# Reading the interface of a minibinder and a bacterial toxin

An exposed β-strand edge poses a particular chemical problem. Its backbone offers hydrogen bonds that almost any strand could accept, so a binder must also recognize the surrounding mixture of hydrophobic and charged side chains. Here that edge belongs to a cytotoxic translational repressor from a toxin-antitoxin stability system of Alphaproteobacteria. All structures and binding effects below come from prediction, not measurement.

Target sequence: MHTVIETPAYLASAKDENVTEEERNEIVSFLASNPDAGDIMAGTGGARKLRFGGRGKGKSGGYRIITFYADEDIPVFLLDIYRKDTQANLSKAERNELRKILTALPQAWRESVSKQVKKLRSRK

Starting binder, 76 residues: SGYIRIRLEFDEDRPVVTIELAGKDASIEEVLKPFRQVQNFIEFLLKEGTPRSIELAEALAEQMSKVFEKYLEKRQ

Predicted structure:
């Protein structure tokens, strides 16, 4: 199971779209078990678009959920949510901000691991 | 099995962090991976080093410590 982070942008969008607490719990639980779900969105530094819901819940259609999953050692992030029939996308500013953050995450992690390995080897 | 859910918000540029450990009966081995993932994110924020990132890292560390202490108290 994976740690799930609900970001400020995701929480704001979920509020604007009237995503219920039950639906939010289901999304988090699903993503915790399936952190790499969805398809990678080109040009975002690794954000994914996940299709979710619509089944037996007062049918309003499903949701599109924007996520970020780098690897097993980093939490998975909920970045945005919108209803499937809106075609809403991240703004240009939001995409650029995400690209900067998401591109840096795997690099910083790799540097941390490499540093720990160097410490172990240098002790000898 | 256990996982950690984190809600991140800002109130007038101040981080507001809510952490929930789901799977109350999860073993220590089952929660170590989620806990390490949070710790790795905190380390990333500290390395980024901006005032906003440092404040968020501190809020995360404080809340995670409280959640973990509460978890350990229940595992007597």
């Amino acid at each position: 199971m994976h740690t799930v982070i609900e970001t400020p942008a995701y929480l704001a969008s979920a509020k604007d779209e009237n995503v219920t607490e039950e639906e939010r719990n289901e999304i988090v639980s699903f993503l915790a078990s399936n952190p790499d779900a969805g398809d990678i969105m080109a040009g975002t530094g690794g954000a994914r678009k996940l299709r979710f819901g619509g089944r037996g819940k007062g049918k309003s259609g499903g949701y599109r959920i924007i996520t970020f999953y780098a690897d097993e050692d980093i939490p998975v992030f909920l970045l945005d949510i919108y209803r499937k029939d809106t075609q809403a996308n991240l703004s240009k500013a939001e995409r650029n901000e995400l690209r900067k953050i998401l591109t840096a995450l795997p690099q910083a992690w790799r540097e941390s691991v490499s540093k720990q390995v160097k410490k172990l080897r240098s002790r000898k | 099995s256990g996982y950690i859910r984190i809600r991140l918000e800002f109130d007038e540029d101040r981080p507001v962090v809510t952490i929930e450990l789901a799977g109350k009966d999860a073993s220590i081995e089952e929660v170590l991976k989620p806990f390490r993932q949070v710790q790795n994110f905190i380390e990333f924020l500290l390395k980024e080093g901006t005032p906003r990132s440092i404040e968020l890292a501190e809020a995360l560390a404080e809340q995670m410590s409280k959640v973990f202490e509460k978890y350990l108290e229940k595992r007597q």

The binder's first strand pairs with the target's at Val4 and Glu6, while its first helix lies across target Thr3, Ile5, Pro75 and Phe77. Each mutant is compared with the best design so far, called the reference, which is initially the starting binder.

## 1. G2W and N40V

Against the reference, G2W with N40V is predicted to make a poorer binder. Binder Trp2, in a loop, rests on target Met1, which glycine only grazed. In the binder helix, Asn40 hydrogen-bonded to the backbone of target Asp73. Valine cannot, although it keeps target Trp109 and adds Ser112 and Val113. The lost bond may outweigh the added packing, but neither mutation is isolated.

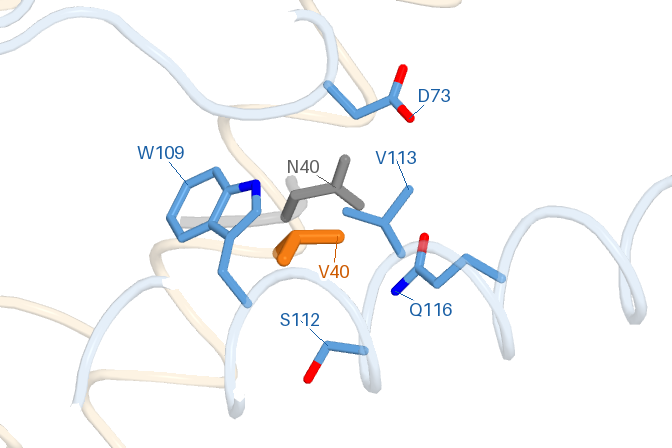
N40V near target Asp73, Trp109, Ser112 and Val113, with the old side chain gray, the new one orange and target residues blue. Here and below, any dashes link polar atoms that lie close in one sampled model; the text counts only contacts that most of the models share.

## 2. L8I and I42V

L8I and I42V, when placed in the reference, leave predicted binding about where it was. Like leucine, binder Ile8 lies against target Ile5 and Pro8 and pairs its backbone with Glu6. Helix position 42 makes no lasting target contact with either side chain. The reference is retained.

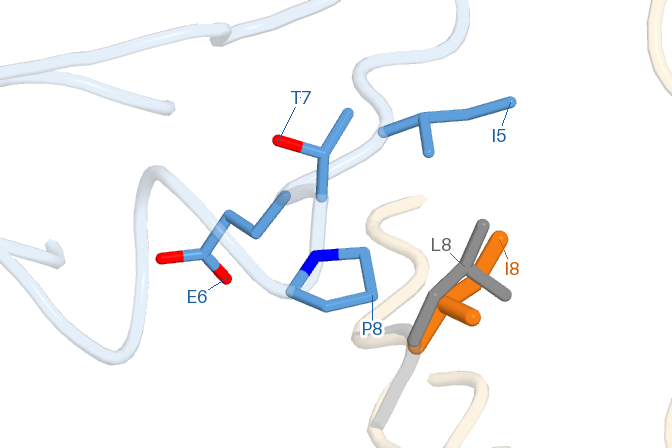
L8I beside target Ile5, Glu6 and Pro8.

## 3. E12G and K47R

In this binder, E12G with K47R does not appreciably alter predicted binding. Loop position 12 has no consistent target contact before or after. In the binder helix, Lys47 only brushed target Ser112. Arginine settles against Glu111 and Ser112 but also brings its positive charge near target Lys115, possibly cancelling any benefit.

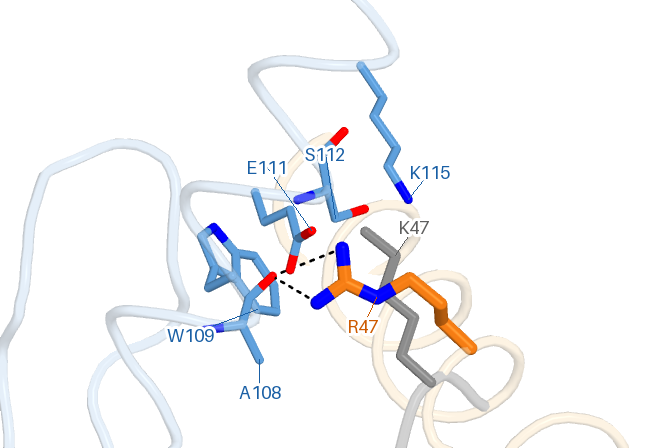
K47R near target Glu111, Ser112 and Lys115.

## 4. L8A and E9F

Should the binder carry L8A and E9F, its affinity is expected to fall sharply. No reliable bound arrangement emerges. In the reference strand, Leu8 covers target Ile5 and Pro8, and Glu9 lies against target Leu11. Alanine would plausibly leave the first patch underfilled, though the bulky phenylalanine could also contribute.

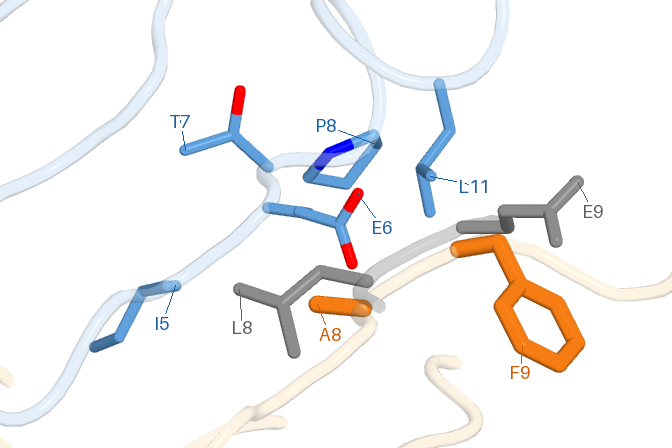
L8A and E9F near target Ile5, Pro8 and Leu11.

## 5. Y3V and L8E

The binder is altered by Y3V and L8E. Its predicted grip is greatly loosened, and its placement becomes uncertain. Binder Tyr3 spanned target Met1, Val28 and Ala32, a reach that valine probably lacks. Glutamate at binder position 8 would meanwhile put a charge against nonpolar target Ile5 and Pro8. Either could be costly.

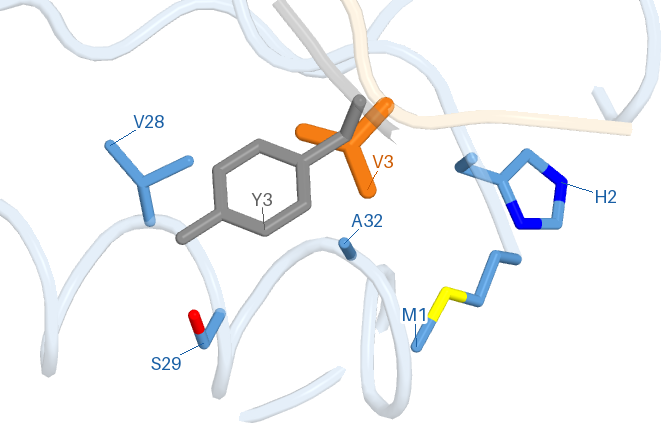
Y3V near target Met1, Val28 and Ala32.

## 6. R7H and F41L

R7H with F41L is predicted to leave a far poorer binder than the reference. Binder Arg7 formed salt bridges with target Glu6 and Glu21; histidine substitutes a hydrogen bond to Glu6. In the binder helix, Phe41 sat against target Ile5, Pro75 and Phe77, whereas leucine only skims Ile5, Pro75 and Trp109. Charge pairing and hydrophobic packing are lost together, so their costs cannot be separated.

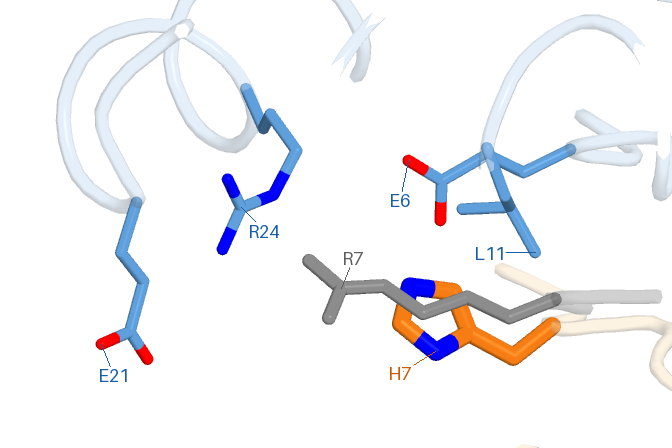
R7H near target Glu6, Leu11 and Glu21.

## 7. I6H and L8K

I6H and L8K, introduced into the reference, shift predicted binding very unfavorably. The complex cannot be modelled with confidence. Binder Ile6 and Leu8 both pair with the target backbone and flank target Ile5. Histidine and lysine retain the backbone groups needed for pairing, which suggests that the trouble lies in placing polar side chains on this hydrophobic face.

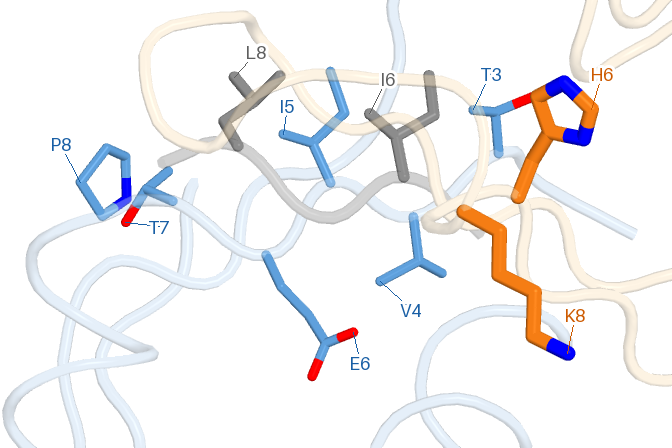
L8K and I6H, laid onto the earlier design's pose, beside target Val4, Ile5, Glu6 and Pro8.

## 8. G2Q and F41L

Here G2Q with F41L greatly reduces predicted binding. Binder Gln2 makes only glancing contact with target Met1 and Ala32. Binder Leu41 leaves target Ile5, Pro75 and Phe77 for Trp109, and nearby Val38 and Asn40 lose their hold on target Thr3 and Asp73, respectively. F41L has now accompanied large losses with different partners, suggesting that leucine cannot fill the ring's place.

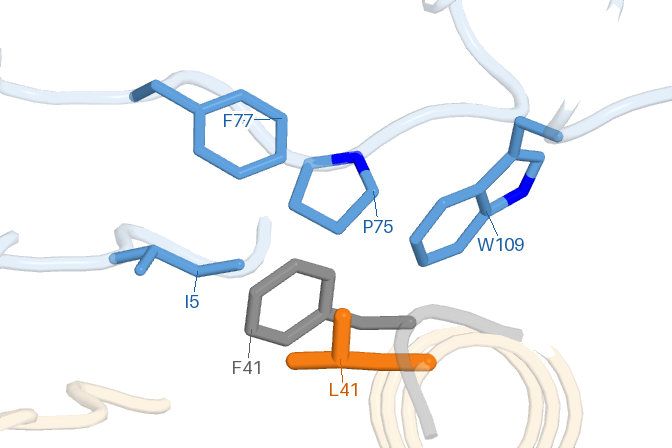
F41L among target Ile5, Pro75, Phe77 and Trp109.

## 9. E9I and F41D

Should the binder carry E9I and F41D, its predicted affinity will drop steeply. No dependable binding geometry is found. Isoleucine seems chemically reasonable beside target Leu11, which binder Glu9 touched. Aspartate is the likelier culprit, since it replaces the ring of binder Phe41 with a small, charged group in nonpolar surroundings.

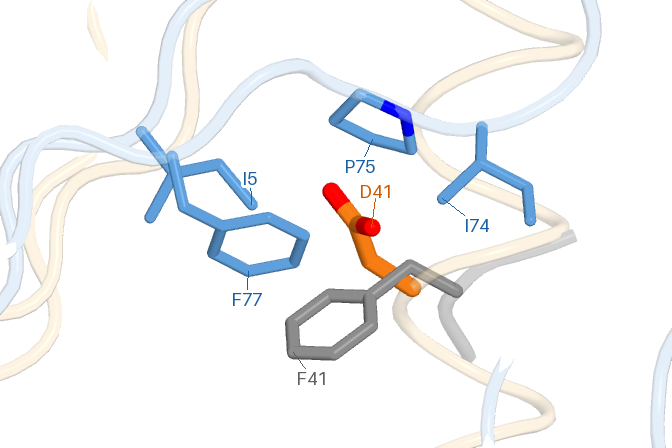
F41D, laid onto the earlier design's pose, near target Ile5, Pro75 and Phe77.

## 10. Y3E and L8A

The binder receives Y3E and L8A. Its modelled hold on the target is severely weakened, with no trustworthy docked structure. Glutamate would bring charge to target Met1, Val28 and Ala32, while alanine would withdraw bulk from target Ile5 and Pro8. Both mutants containing L8A fare badly, although each has another possible cause.

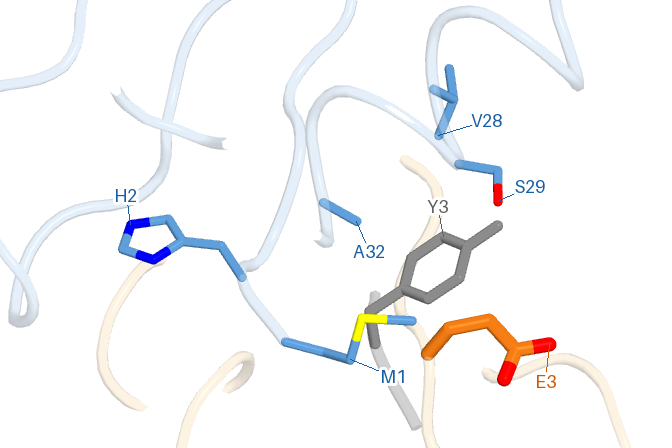
Y3E, laid onto the earlier design's pose, near target Met1, Val28 and Ala32.

## 11. S1D and R5S

Against the reference, S1D with R5S is predicted to give a weaker binder. Binder position 1 merely grazes target Met1 either way. In the binder strand, Arg5 formed a salt bridge with target Glu6, hydrogen-bonded to Asn25 and lay along Val28. Serine only brushes target Val4 and Val28, so lost reach and charge probably explain the decline.

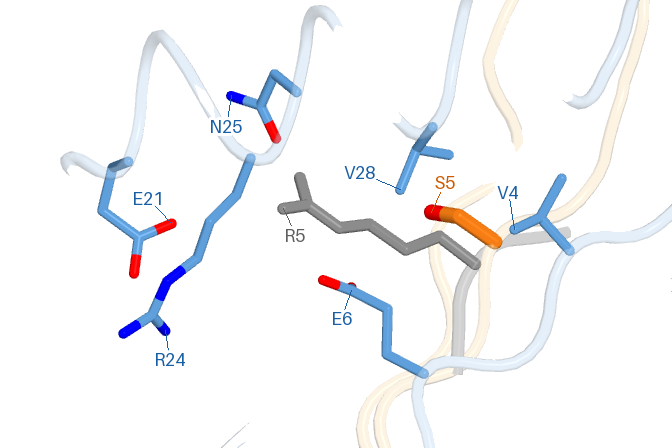
R5S near target Val4, Glu6, Asn25 and Val28.

## 12. Y3F and F44I

Y3F and F44I, when placed in the reference, favorably shift predicted binding. Without tyrosine's hydroxyl, binder Phe3 keeps target Met1, Val28 and Ala32 and adds Ser29. In the binder helix, Ile44 keeps phenylalanine's contacts with target Leu105 and Ala108 and adds Trp109. Either may improve the hydrophobic fit. This mutant becomes the reference.

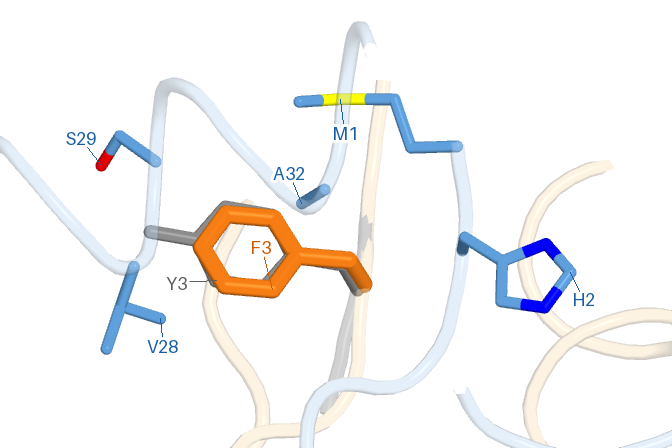
Y3F against target Met1, Val28, Ser29 and Ala32.

## 13. F3M and K47R

In this binder, F3M with K47R scarcely changes predicted binding, although the pose moves. Binder Met3 gives up target Ser29 but still covers Met1, Val28 and Ala32, so a long nonpolar chain can apparently replace the ring. Binder Lys47 lay near the like charge of target Lys115; arginine finds no persistent partner. Neither mutation is kept.

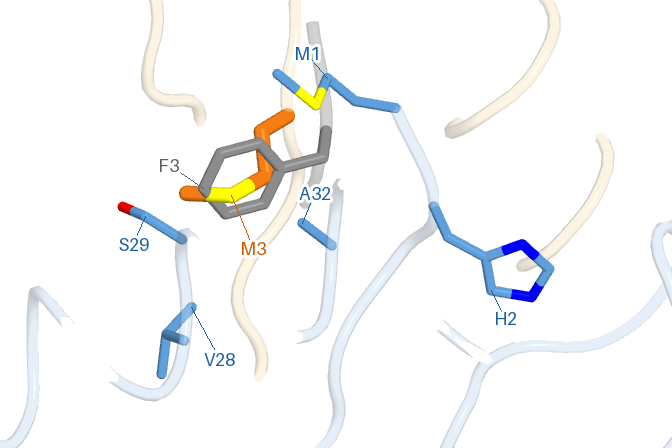
F3M near target Met1, Val28, Ser29 and Ala32.

## 14. R7N and I44M

Should the binder carry R7N and I44M, its affinity is expected to fall. Binder Asn7 touches target Glu6 and Leu11 but lacks arginine's salt bridges to Glu6 and Glu21. Binder Met44 keeps target Trp109 while losing Leu105 and Ala108. Flexible methionine may fit this helical surface less well than isoleucine, though the pairing prevents a firm attribution.

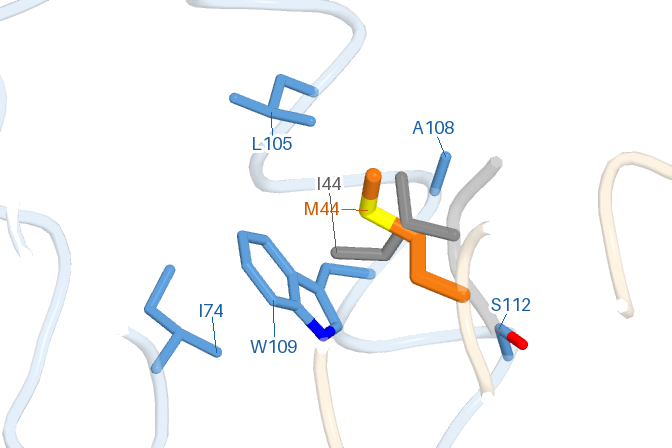
I44M near target Leu105, Ala108 and Trp109.

## 15. F3Y and I6M

The binder is altered by F3Y and I6M. Its predicted grip is greatly loosened, and the pose changes. Binder Tyr3 loses target Ser29, while binder Met6 preserves isoleucine's backbone pairing and its contacts with target Thr3 and Ile5. These contacts do not explain so large a loss. Since the starting binder accommodates Tyr3, suspicion falls on I6M, perhaps because β-branched isoleucine better supports a strand.

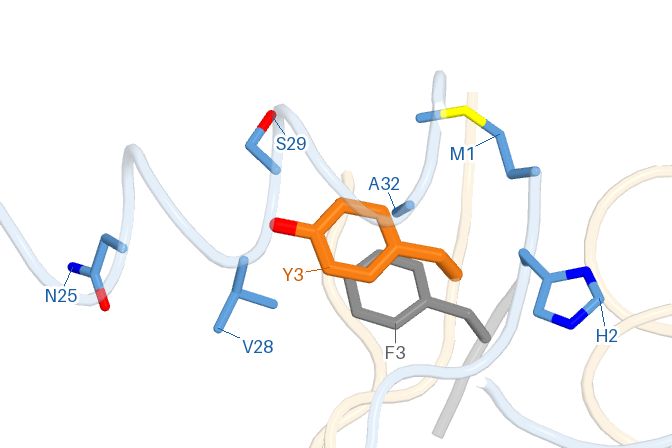
F3Y near target Met1, Val28, Ser29 and Ala32.

## 16. G2A and F10Y

Against the reference, G2A with F10Y is predicted to make a better binder. Binder Ala2 grazes target Met1 as glycine did, and binder Tyr10 rests on target Pro8 as phenylalanine did. Elsewhere, binder Leu8 loses target Ile5, and binder Lys33 loses its salt bridge to target Glu72. The contacts therefore leave the gain unexplained. This mutant becomes the reference.

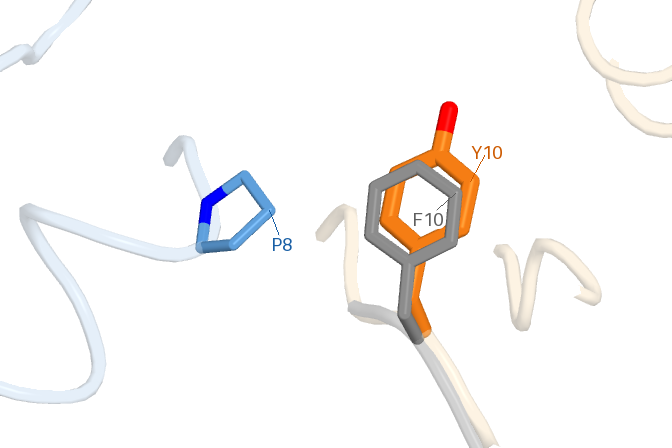
F10Y beside target Pro8.

## 17. R7T and L8I

R7T and L8I, introduced together, leave predicted binding roughly where it was. Binder Thr7 still touches target Glu6 but forfeits the salt bridges to Glu6 and Glu21, while binder Ile8 regains target Ile5. Those bridges thus appear dispensable here, perhaps because extra packing or the strand preference of β-branched residues compensates. The reference stays.

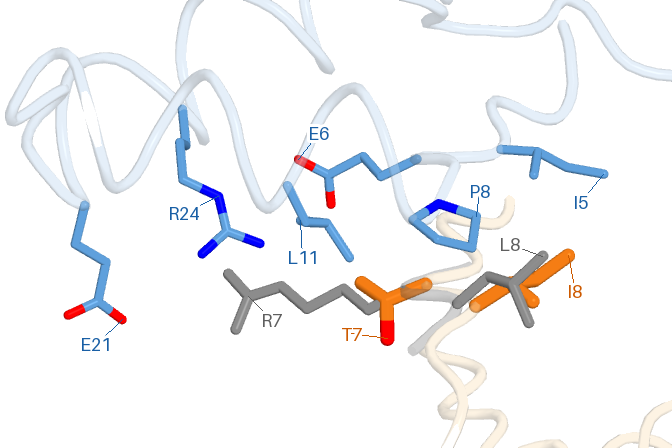
L8I and R7T near target Ile5, Glu6, Pro8 and Glu21.

## 18. P34N and F41Y

In this binder, P34N with F41Y has little effect on predicted binding. In the binder helix, Asn34 keeps proline's backbone hydrogen bond to target Thr3 and adds side-chain bonds to it. Binder Tyr41 retains target Ile5, Pro75 and Phe77. Its tolerance, unlike that of leucine or aspartate, suggests that the aromatic ring matters. Neither mutation is adopted.

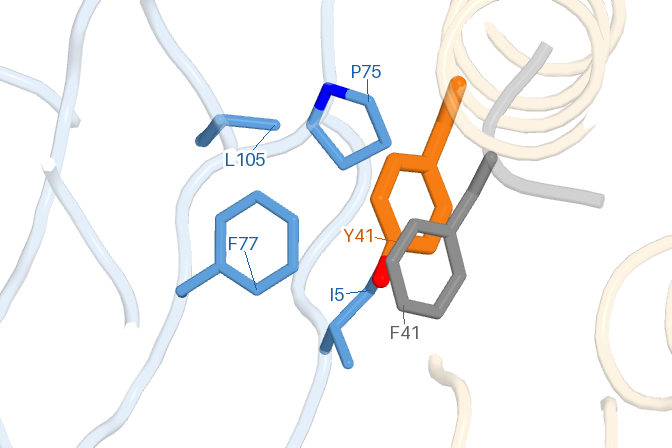
F41Y against target Ile5, Pro75 and Phe77.

## 19. F3Y and P34L

Should the binder carry F3Y and P34L, its predicted affinity will hold about steady. Binder Tyr3 preserves the contacts of phenylalanine, including target Ser29. Binder Leu34 keeps the backbone bond to target Thr3 and adds contact with His2. The tolerance of F3Y here further implicates I6M in mutant 15. The reference stands.

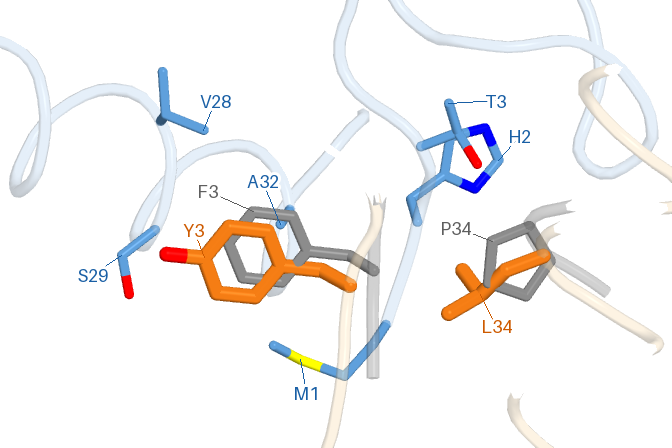
F3Y and P34L near target His2, Thr3, Val28 and Ser29.

## What the target asks of a binder

The best design is mutant 16, carrying G2A, Y3F, F10Y and F44I. It is predicted to bind better than the starting binder, through a confidently modelled interface.

Final sequence: SAFIRIRLEYDEDRPVVTIELAGKDASIEEVLKPFRQVQNFIEILLKEGTPRSIELAEALAEQMSKVFEKYLEKRQ

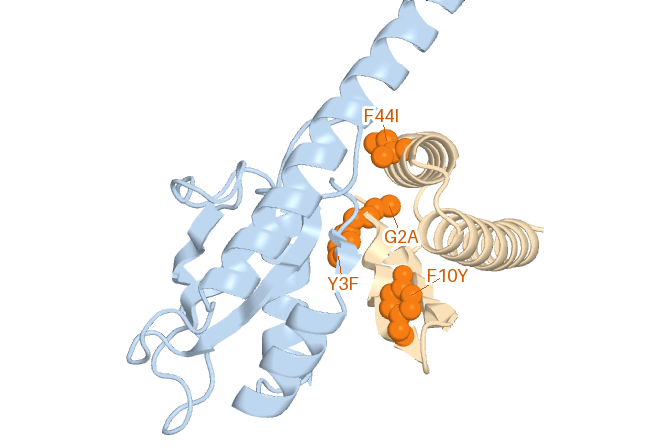
The final complex, with the target pale blue, the binder pale orange and side chains that differ from the start as orange spheres.

Because mutations came in pairs, individual preferences remain inferences. The predictions favor a binder strand paired with target Val4 and Glu6, with isoleucine at position 6 and leucine or isoleucine at 8. Position 3 suits phenylalanine, tyrosine or methionine over target Met1, Val28 and Ala32, and position 10 suits an aromatic ring beside target Pro8. Binder Arg5 appears worth keeping for target Glu6 and Asn25, whereas Arg7 can yield to threonine, at least alongside Ile8.

On the binder helix, the predictions favor phenylalanine or tyrosine at 41 against target Ile5, Pro75 and Phe77, isoleucine at 44 beside target Trp109, and asparagine at 40 for the backbone of target Asp73. The unvaried binder Gln37 hydrogen-bonds to target His2 and Thr3. They disfavor small or charged side chains at binder positions 3, 8 and 41, leucine at 41, and histidine or methionine at 6.